A binder for this site on a DUF4174 domain-containing protein from an unclassified Paraglaciecola has to cover aromatic and aliphatic side chains while accommodating the acidic and basic ones among them. Burying the first kind is generally favorable, whereas burying a charge without a partner is costly. All structures and outcomes here were computed, so they reflect predictions and no measured affinities.

Target sequence: MNKRGYVSWLMFLTGALSIGNTSAEDKLADFQWQHRVLITQLPSKDALAKWRAYFTYQQPDLAARKLVAFVQIDKTVYRLTPEQAQFTSVHLRQDILALLDRHPDTVLLIGLDGGIKEVYPLRDFSLEQVFADVDLMPMRKAEIGR

Starting antibody Fv: VH: EVQLQQSGPELVKPGASVKMSCKASGYNILYYTMHWVKQKPGQGLEWIGYIIPIFDKTKYNEKFKGKATLTSDKSSSTAYMELSSLTSEDSAVYYCARGFSLDYWGQGTLVTVSA VL: DIVMTQSPATLSVTPGDRVSLSCRASQSVGEKLHWYRQKSHESPRLLIKYASQLHSGIPSRFSGSGSGSDFTLSINSVEPEDVGVYYCQNSYSGSLTFGSGTKLEIK

The predicted pose of the binder on its target:
Amino acid sequence: MNKRGYVSWLMFLTGALSIGNTSAEDKLADFQWQHRVLITQLPSKDALAKWRAYFTYQQPDLAARKLVAFVQIDKTVYRLTPEQAQFTSVHLRQDILALLDRHPDTVLLIGLDGGIKEVYPLRDFSLEQVFADVDLMPMRKAEIGR
Amino acid sequence: EVQLQQSGPELVKPGASVKMSCKASGYNILYYTMHWVKQKPGQGLEWIGYIIPIFDKTKYNEKFKGKATLTSDKSSSTAYMELSSLTSEDSAVYYCARGFSLDYWGQGTLVTVSA
Amino acid sequence: DIVMTQSPATLSVTPGDRVSLSCRASQSVGEKLHWYRQKSHESPRLLIKYASQLHSGIPSRFSGSGSGSDFTLSINSVEPEDVGVYYCQNSYSGSLTFGSGTKLEIK
């Protein structure tokens, strides 16, 4: 957590304000070692409300596992919960962009170390399976004393 | 407390269809998978499929494609299964159960197909 | 399709016995393996989820172990209420497959 040195927790809360700035800075880098990240691509905003409702209902379980979630729609990345931050997809890490573009019907799980841990087919995606996979991770087992 | 309440027993003729229900309480059915499981008398458990209601998505065991149809209704907190073209092989107890670990089960719906 | 093989088919025990039930998958399922007990004329009840996690409200005499393709359900000291059929089930690919069951009975 040291790109540009001056990265504060508050930049994630206001990250949408950087739309139009062409910095190559990876907006997800500030989550590394603090959060696990879910990210997927949706074809349009029509499904966004359902995805937000799905994640909001399960927010305590997401929070317990340090999970944050994003969706890319066109060139904009939206945070699902809380509904505050957005940014342009140019600020995604190149491997994430490549996977989302190559496999548009997948959900990516990014671990605390920033590595891609799972690739879920969107057709079979559920938060139940994500929570199970996270709970089997070594760092998660250490968090809950297992 | 999570509860799954299934509809009562059905006595039906071969060739007919039957639609059974599974009413959920104690949680919001939109946000969890609902699975259906078949058990013939004195036999083991066989997975039929699931629905995830918020996305209206289903997945079926290949053996039950064309036999079973899974739906749900948010306003009544109810999942449904319809079995079509019934034969004596469809006589069984049918359970609904929540999530991939099947952590809560309905009491079962007995279907008897009799000539 | 992943085939789940349970053994033994029937296990006759005396109350207080320590018993082990085996479940083998035809390919690795990681830890996505769950155990259920079905008493006569009842719905199945979840005992162990994800190979080793004791479900809420289940007595601590039950435990699960294993990963990959070989799994064990253990009952430290069998009680008369433990009579029933025990099933394993994998959820590895989002498709569920049950084993054929192990019937536990009291001598």
């Amino acid at each position: 957590m040291n790109k540009r040195g001056y990265v504060s927790w508050l930049m994630f809360l206001t990250g949408a304000l950087s739309i139009g700035n062409t910095s190559a800075e990876d907006k997800l880098a500030d989550f590394q070692w603090q959060h696990r990240v879910l990210i997927t691509q949706l074809p349009s905003k029509d499904a966004l409300a359902k995805w937000r409702a799905y994640f909001t209902y399960q927010q305590p379980d997401l929070a317990a596992r340090k999970l944050v979630a994003f969706v890319q729609i066109d060139k904009t990345v939206y945070r699902l919960t809380p509904e505050q931050a957005q940014f342009t997809s140019v600020h995604l890490r190149q491997d994430i962009l490549a996977l989302l573009d190559r496999h548009p019907d997948t959900v990516l799980l990014i671990g605390l170390d920033g590595g891609i841990k799972e690739v879920y087919p969107l057709r079979d995606f559920s938060l139940e399976q994500v929570f199970a996979d996270v709970d089997l991770m070594p760092m998660r087992k250490a968090e809950i004393g297992r | 407390e999570v509860q799954l309440q299934q509809s009562g027993p059905e006595l039906v003729k071969p060739g007919a269809s039957v639609k059974m229900s599974c009413k959920a309480s104690g949680y919001n059915i939109l946000y969890y998978t609902m699975h259906w499981v078949k058990q013939k008398p004195g036999q083991g458990l066989e997975w039929i499929g699931y629905i995830i209601p918020i996305f209206d998505k289903t997945k079926y065991n290949e053996k039950f494609k064309g036999k079973a149809t899974l739906t749900s209704d948010k306003s009544s907190s109810t999942a449904y299964m319809e079995l079509s073209s019934l034969t004596s092989e469809d006589s069984a107890v049918y359970y609904c159960a929540r999530g991939f670990s099947l952590d809560y089960w309905g009491q079962g719906t007995l279907v008897t197909v009799s000539a | 399709d992943i085939v789940m093989t349970q053994s033994p088919a029937t296990l006759s025990v005396t109350p207080g016995d320590r018993v082990s039930l085996s479940c083998r998958a035809s390919q690795s399922v990681g830890e996505k393996l769950h155990w259920y007990r079905q008493k006569s004329h009842e719905s199945p009840r979840l005992l162990i989820k994800y190979a080793s996690q004791l479900h809420s409200g289940i007595p601590s005499r039950f435990s699960g172990s294993g990963s990959g393709s070989d799994f064990t359900l253990s009952i430290n000291s069998v009680e008369p209420e433990d009579v029933g059929v025990y099933y394993c089930q994998n959820s590895y690919s989002g498709s569920l497959t049950f084993g054929s069951g192990t019937k536990l009975e009291i001598k």

Numbering is sequential along each chain. Antibody residues are marked heavy or light, and unmarked residues are the target's. Each mutant was compared with the parent sequence, meaning the best design up to that point.

Initially, heavy CDR-H1 and CDR-H2 lay against the helix bearing Tyr54 and Tyr57, heavy Thr33 and Phe100 hydrogen-bonded to Glu128, and light Glu31 and Lys32 formed salt bridges with Lys141 and Asp133, respectively.

Heavy Y31R/Y32A/K57D with light E31F was predicted to be severely damaging. Heavy Tyr31 had covered Ala53, Tyr54 and Tyr57, and heavy Tyr32 had met Glu128. Both rings went, along with the carboxylate that paired with Lys141, but no reliable pose emerged to show which loss mattered.

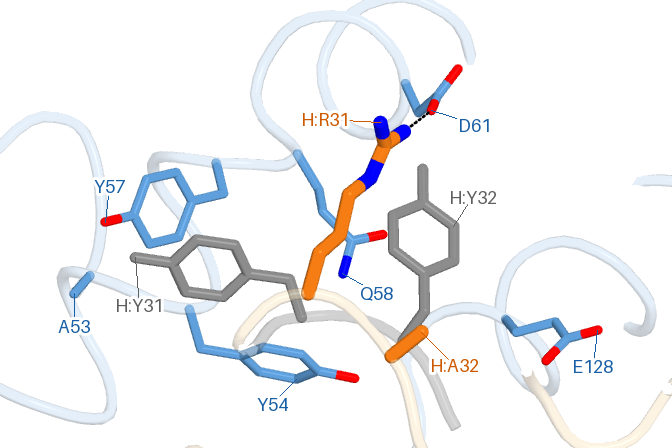
Heavy Y31R/Y32A near Tyr54, Tyr57 and Glu128, with old side chains gray, new ones orange and target residues blue. Dashes in these pictures mark polar contacts in a single prediction; the text follows the consensus of the predictions, so the two can differ.

Predicted binding was also far weaker for heavy Y31I/F55Y with light Y50D. The original residues had contacted the Tyr54 helix and, from CDR-L2, Ala132. Again the complex could not be modelled with confidence.

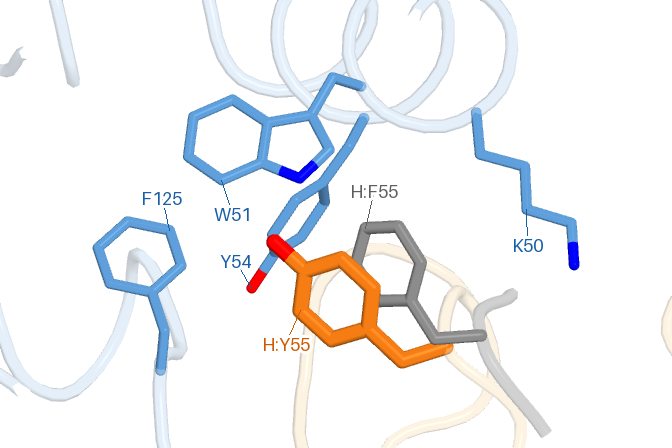
Heavy F55Y beside Lys50, Trp51 and Tyr54.

Heavy F55Q/K59R/G99T gave weaker predicted binding. In CDR-H2, heavy Gln55 traded the ring's contacts with Lys50, Trp51 and Tyr54 for a hydrogen bond to the Phe125 backbone, and heavy Arg59 lost the salt bridge to Asp124. Heavy Thr99 reached Glu128, which apparently did not compensate.

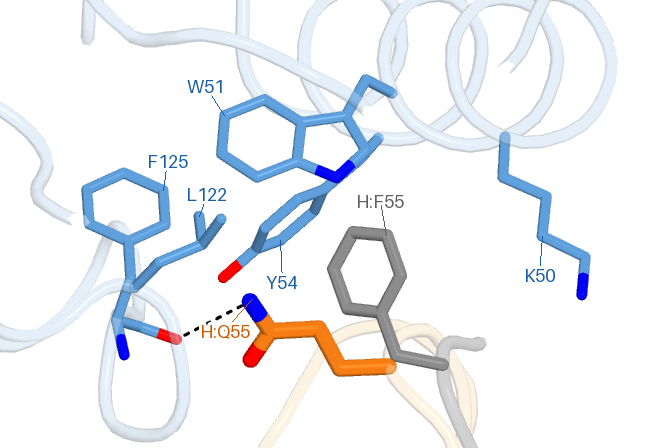
Heavy F55Q among Trp51, Tyr54 and Phe125.

Heavy K57Y was predicted to be advantageous and became the parent sequence. The CDR-H2 lysine had hydrogen-bonded to the Leu122 backbone, whereas the tyrosine rested against Leu122 and Arg123. Added packing and the removal of a positive charge near Arg123 could both have helped. Light Ser91 also gained a backbone hydrogen bond to Gln129.

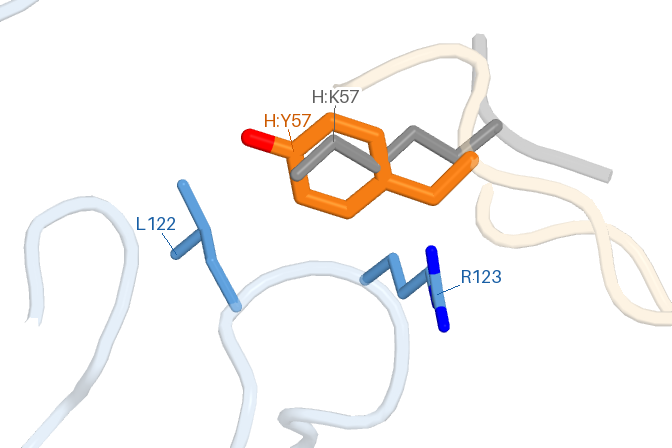
Heavy K57Y next to Leu122 and Arg123.

With heavy N28Q/F55Y/Y57H/G99L, predicted binding weakened. Heavy Gln28 leaned on Tyr57, heavy Leu99 met Glu128 and heavy His57 bonded to the Arg123 backbone. However, the histidine gave up Leu122, heavy Tyr55 lost Lys50, and the light Ser91 bond disappeared.

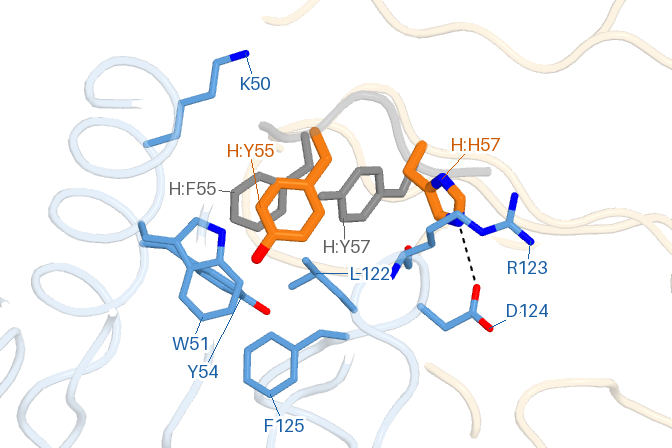
Heavy F55Y/Y57H with Trp51, Tyr54, Leu122 and Arg123.

Heavy Y50N/Y57V/F100Q plus light Y50R was predicted to be damaging. Heavy Asn50 had no stable partner, heavy Val57 only grazed Arg123, and heavy Gln100 in CDR-H3 lost both the backbone bond to Glu128 and the contact with Gln129. These losses seemingly outweighed a new salt bridge from light Arg50 to Asp135.

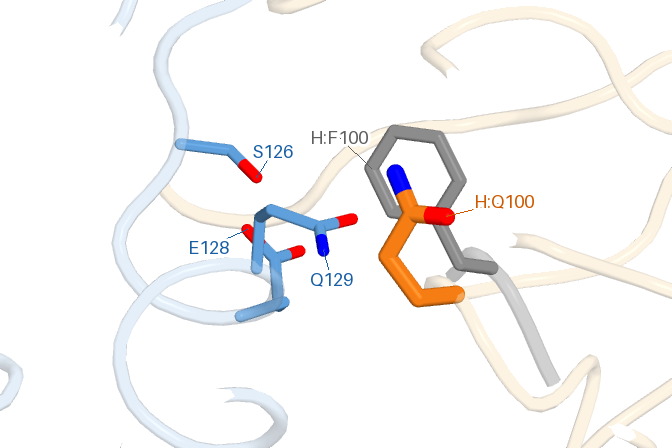
Heavy F100Q beside Glu128 and Gln129.

For heavy Y32F/F100L with light E31D, predicted binding was weaker. Both heavy-chain replacements kept their contacts, but light Asp31 in CDR-L1 no longer paired with Lys141. Its shorter side chain offered a plausible explanation, although the change was not tested alone.

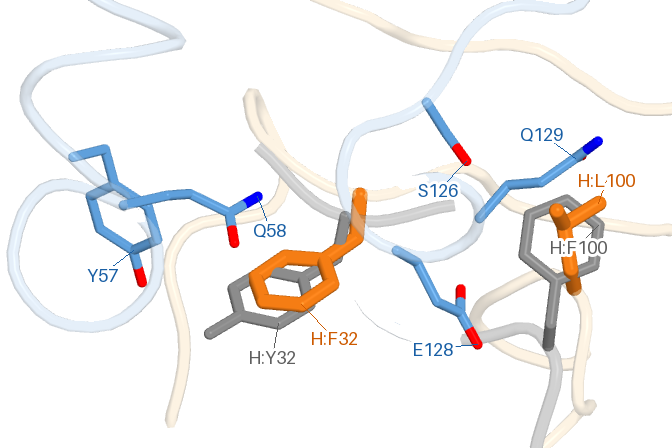
Heavy Y32F/F100L near Tyr57, Glu128 and Gln129.

Heavy Y31F/I52L/I54V strengthened predicted binding, and all three changes were carried forward. Heavy Phe31 still covered Ala53, Tyr54 and Tyr57, suggesting that the hydroxyl was dispensable, and its backbone bonded to Gln58. Heavy Leu52 reached Ser126, while heavy Val54 retained Lys50 and Tyr54. Heavy Asn28 also regained a backbone bond to Tyr57.

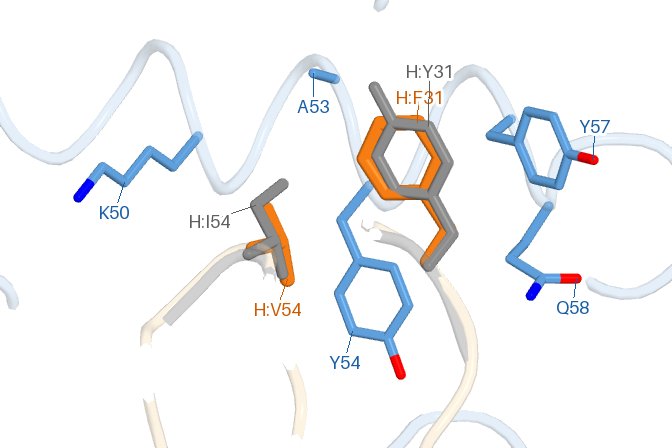
Heavy Y31F/I54V against Lys50, Ala53, Tyr54 and Tyr57.

Heavy V54Y/D56R/Y57P with light Y50F was predicted to be highly damaging. The pose shifted, with heavy Tyr54 losing the target's Tyr54, heavy Pro57 scarcely reaching Arg123, and heavy Asn28 leaving Tyr57. Heavy Arg56 gained Leu122 and Phe125, and light Phe50 added Leu136. Extra bulk and a rigid proline may have distorted the fit of CDR-H2.

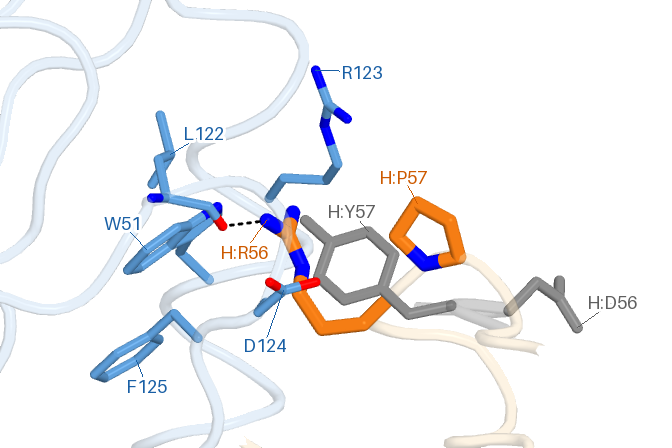
Heavy D56R/Y57P near Leu122, Arg123 and Phe125, with the old binder laid onto the new pose.

Light S95P was predicted to be tolerated but brought no clear gain, so it was not kept. Neither residue at this CDR-L3 position made lasting contact with the target.

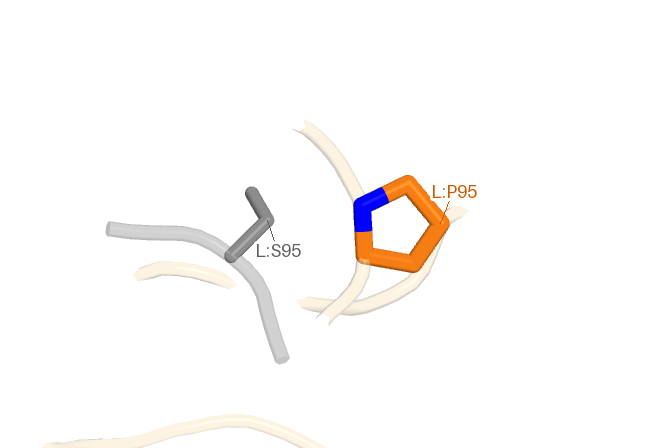
Light S95P, with no target residue close enough to draw.

Heavy F31W left predicted binding about the same and was not adopted. The larger ring covered the same Ala53, Tyr54 and Tyr57 patch. Bonds from heavy Asn28 and the heavy 31 backbone were lost, perhaps offset by one from heavy Tyr32 to Tyr57.

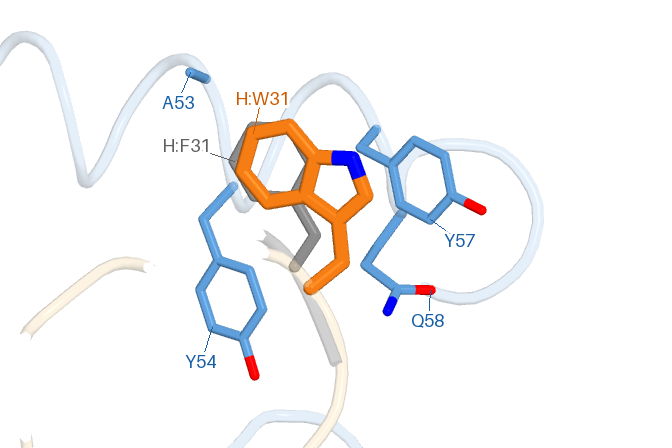
Heavy F31W at Ala53, Tyr54 and Tyr57.

Heavy Y50W/S101R with light Y50H/Y92S was predicted to be tolerated, and the parent sequence stayed. Heavy Trp50 settled against Asp124, and light His50 kept Ala132. Heavy Arg101 and light Ser92 gave up only marginal contacts, so little appeared to be lost.

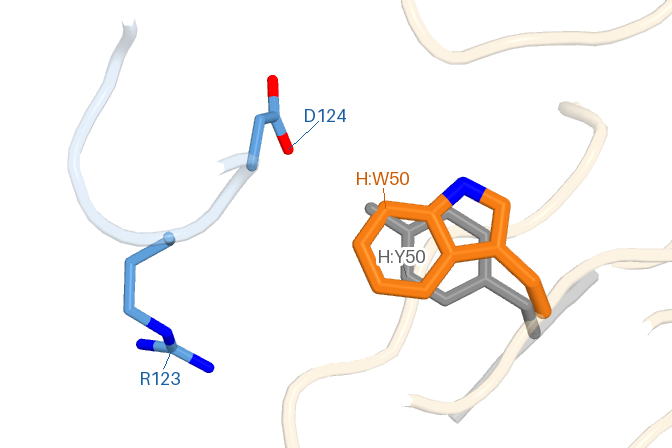
Heavy Y50W beside Arg123 and Asp124.

Heavy L30A/Y57N with light Q53V/G94L was predicted to be advantageous and became the new parent sequence. The amide of heavy Asn57 hydrogen-bonded to the backbone of Leu122 and Arg123, and light Leu94 extended CDR-L3 onto Asp124 and Gln129, which glycine had hardly reached. Heavy Phe55 also gained Phe125. Heavy Ala30 and light Val53 made no lasting contacts, so the other two changes were the likelier contributors.

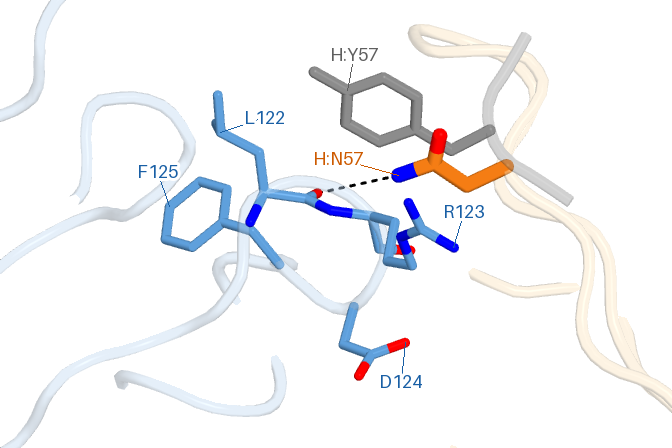
Heavy Y57N alongside Leu122, Arg123 and Asp124.

Heavy F31W, made on this parent sequence, weakened predicted binding. The ring kept its partners, but the backbone bond to Gln58 vanished, as did that from heavy Thr33 to Glu128. Since the same change had been tolerated earlier, the room for tryptophan seemed to depend on the surrounding sequence.

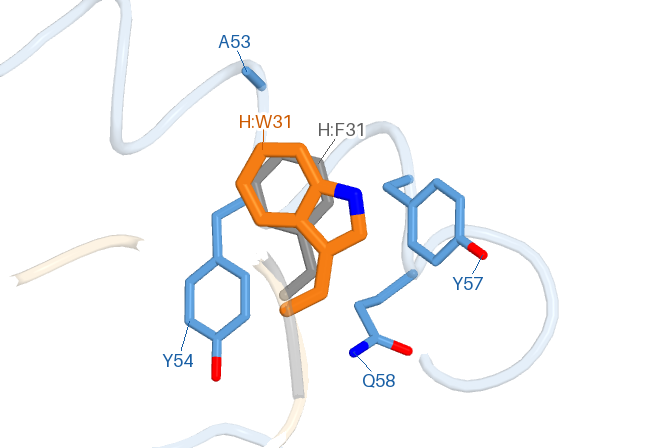
Heavy F31W near Tyr54, Tyr57 and Gln58.

Predicted binding was weaker with heavy L52V/V54F and light Y50V. Heavy Val52 kept Ser126, and light Val50 exchanged Ala132 for Leu136. Heavy Phe54 spread onto Ala53 and Tyr57, while heavy Phe31 and Asn28 lost those respective partners. The added ring may simply have displaced CDR-H1.

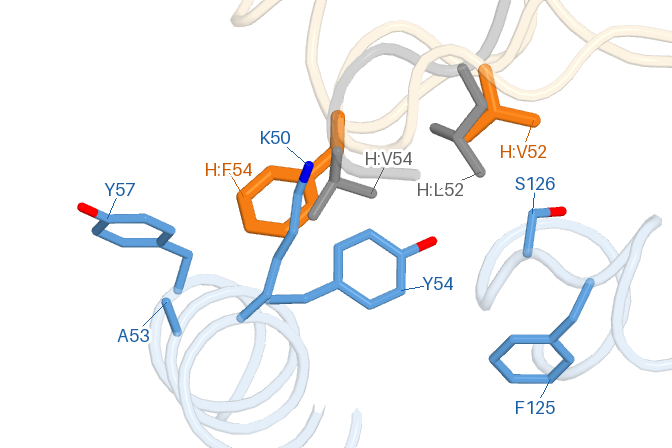
Heavy L52V/V54F with Ala53, Tyr54, Tyr57 and Ser126.

Heavy Y27V/F31L/L52F was predicted to be severely damaging. Heavy Leu31 lost Ala53 and Gln58, heavy Val27 and Asn28 no longer touched Tyr57, and heavy Thr33 lost its backbone bond to Glu128. Heavy Phe52 added Tyr54 and heavy Asp56 paired with Lys50, but the loosened CDR-H1 probably mattered more.

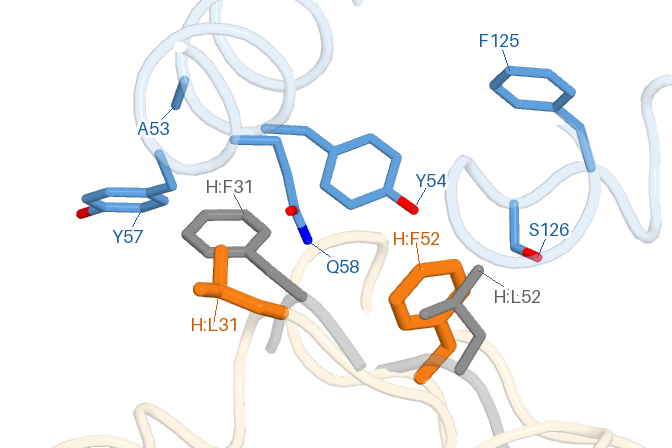
Heavy F31L/L52F near Ala53, Tyr54, Tyr57 and Ser126.

Heavy L52I/G99L with light Y50K gave weaker predicted binding. Heavy Ile52 moved from Ser126 to Tyr54. Heavy Leu99 pressed against Glu128, which lost all contact with heavy Thr33 and bonded to heavy Ser101 instead, suggesting crowding. Light Lys50 paired with Asp135 but sat close to the like-charged Arg65.

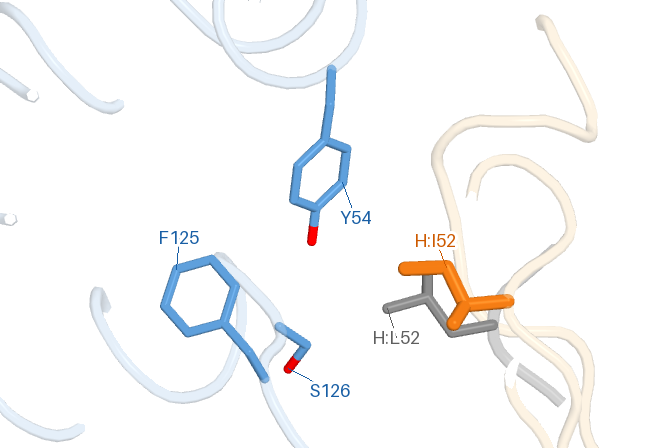
Heavy L52I among Tyr54, Phe125 and Ser126.

The best design overall carried heavy L30A/Y31F/I52L/I54V/K57N and light Q53V/G94L. It had a confidently modelled interface and far stronger predicted binding than the starting antibody.

Final sequence: VH: EVQLQQSGPELVKPGASVKMSCKASGYNIAFYTMHWVKQKPGQGLEWIGYILPVFDNTKYNEKFKGKATLTSDKSSSTAYMELSSLTSEDSAVYYCARGFSLDYWGQGTLVTVSA VL: DIVMTQSPATLSVTPGDRVSLSCRASQSVGEKLHWYRQKSHESPRLLIKYASVLHSGIPSRFSGSGSGSDFTLSINSVEPEDVGVYYCQNSYSLSLTFGSGTKLEIK

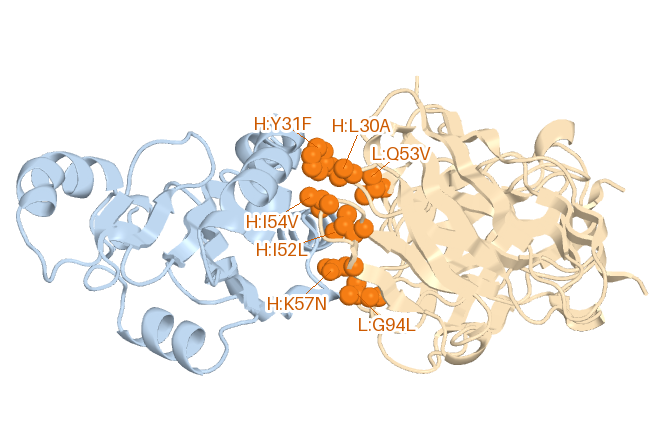
The final complex, with the target pale blue, the binder pale orange and side chains that differ from the start as orange spheres.

The predictions favor aromatic cover for the Tyr54 helix, with phenylalanine at heavy 31 over Ala53, Tyr54 and Tyr57, and another at heavy 55 against Trp51 and Phe125. Nearby, they favor modest aliphatic residues, leucine at heavy 52 and valine at heavy 54. Heavy 57 suits a neutral residue that engages Leu122 and Arg123, either asparagine bonding to their backbone or tyrosine lying against them. Glu128 is best served by heavy Thr33 and Phe100, with glycine left at heavy 99. On the light chain, the favored pattern is leucine at 94, a neutral ring at 50, and Glu31 and Lys32 for the salt bridges.

The changes to avoid were mostly seen in combination, so their individual costs remain uncertain. Weaker predicted binding accompanied every nonaromatic residue at heavy 31, every ring at heavy 52 or 54, every replacement of heavy Phe55 or Gly99, a shorter acid at light 31, and either sign of charge at light 50.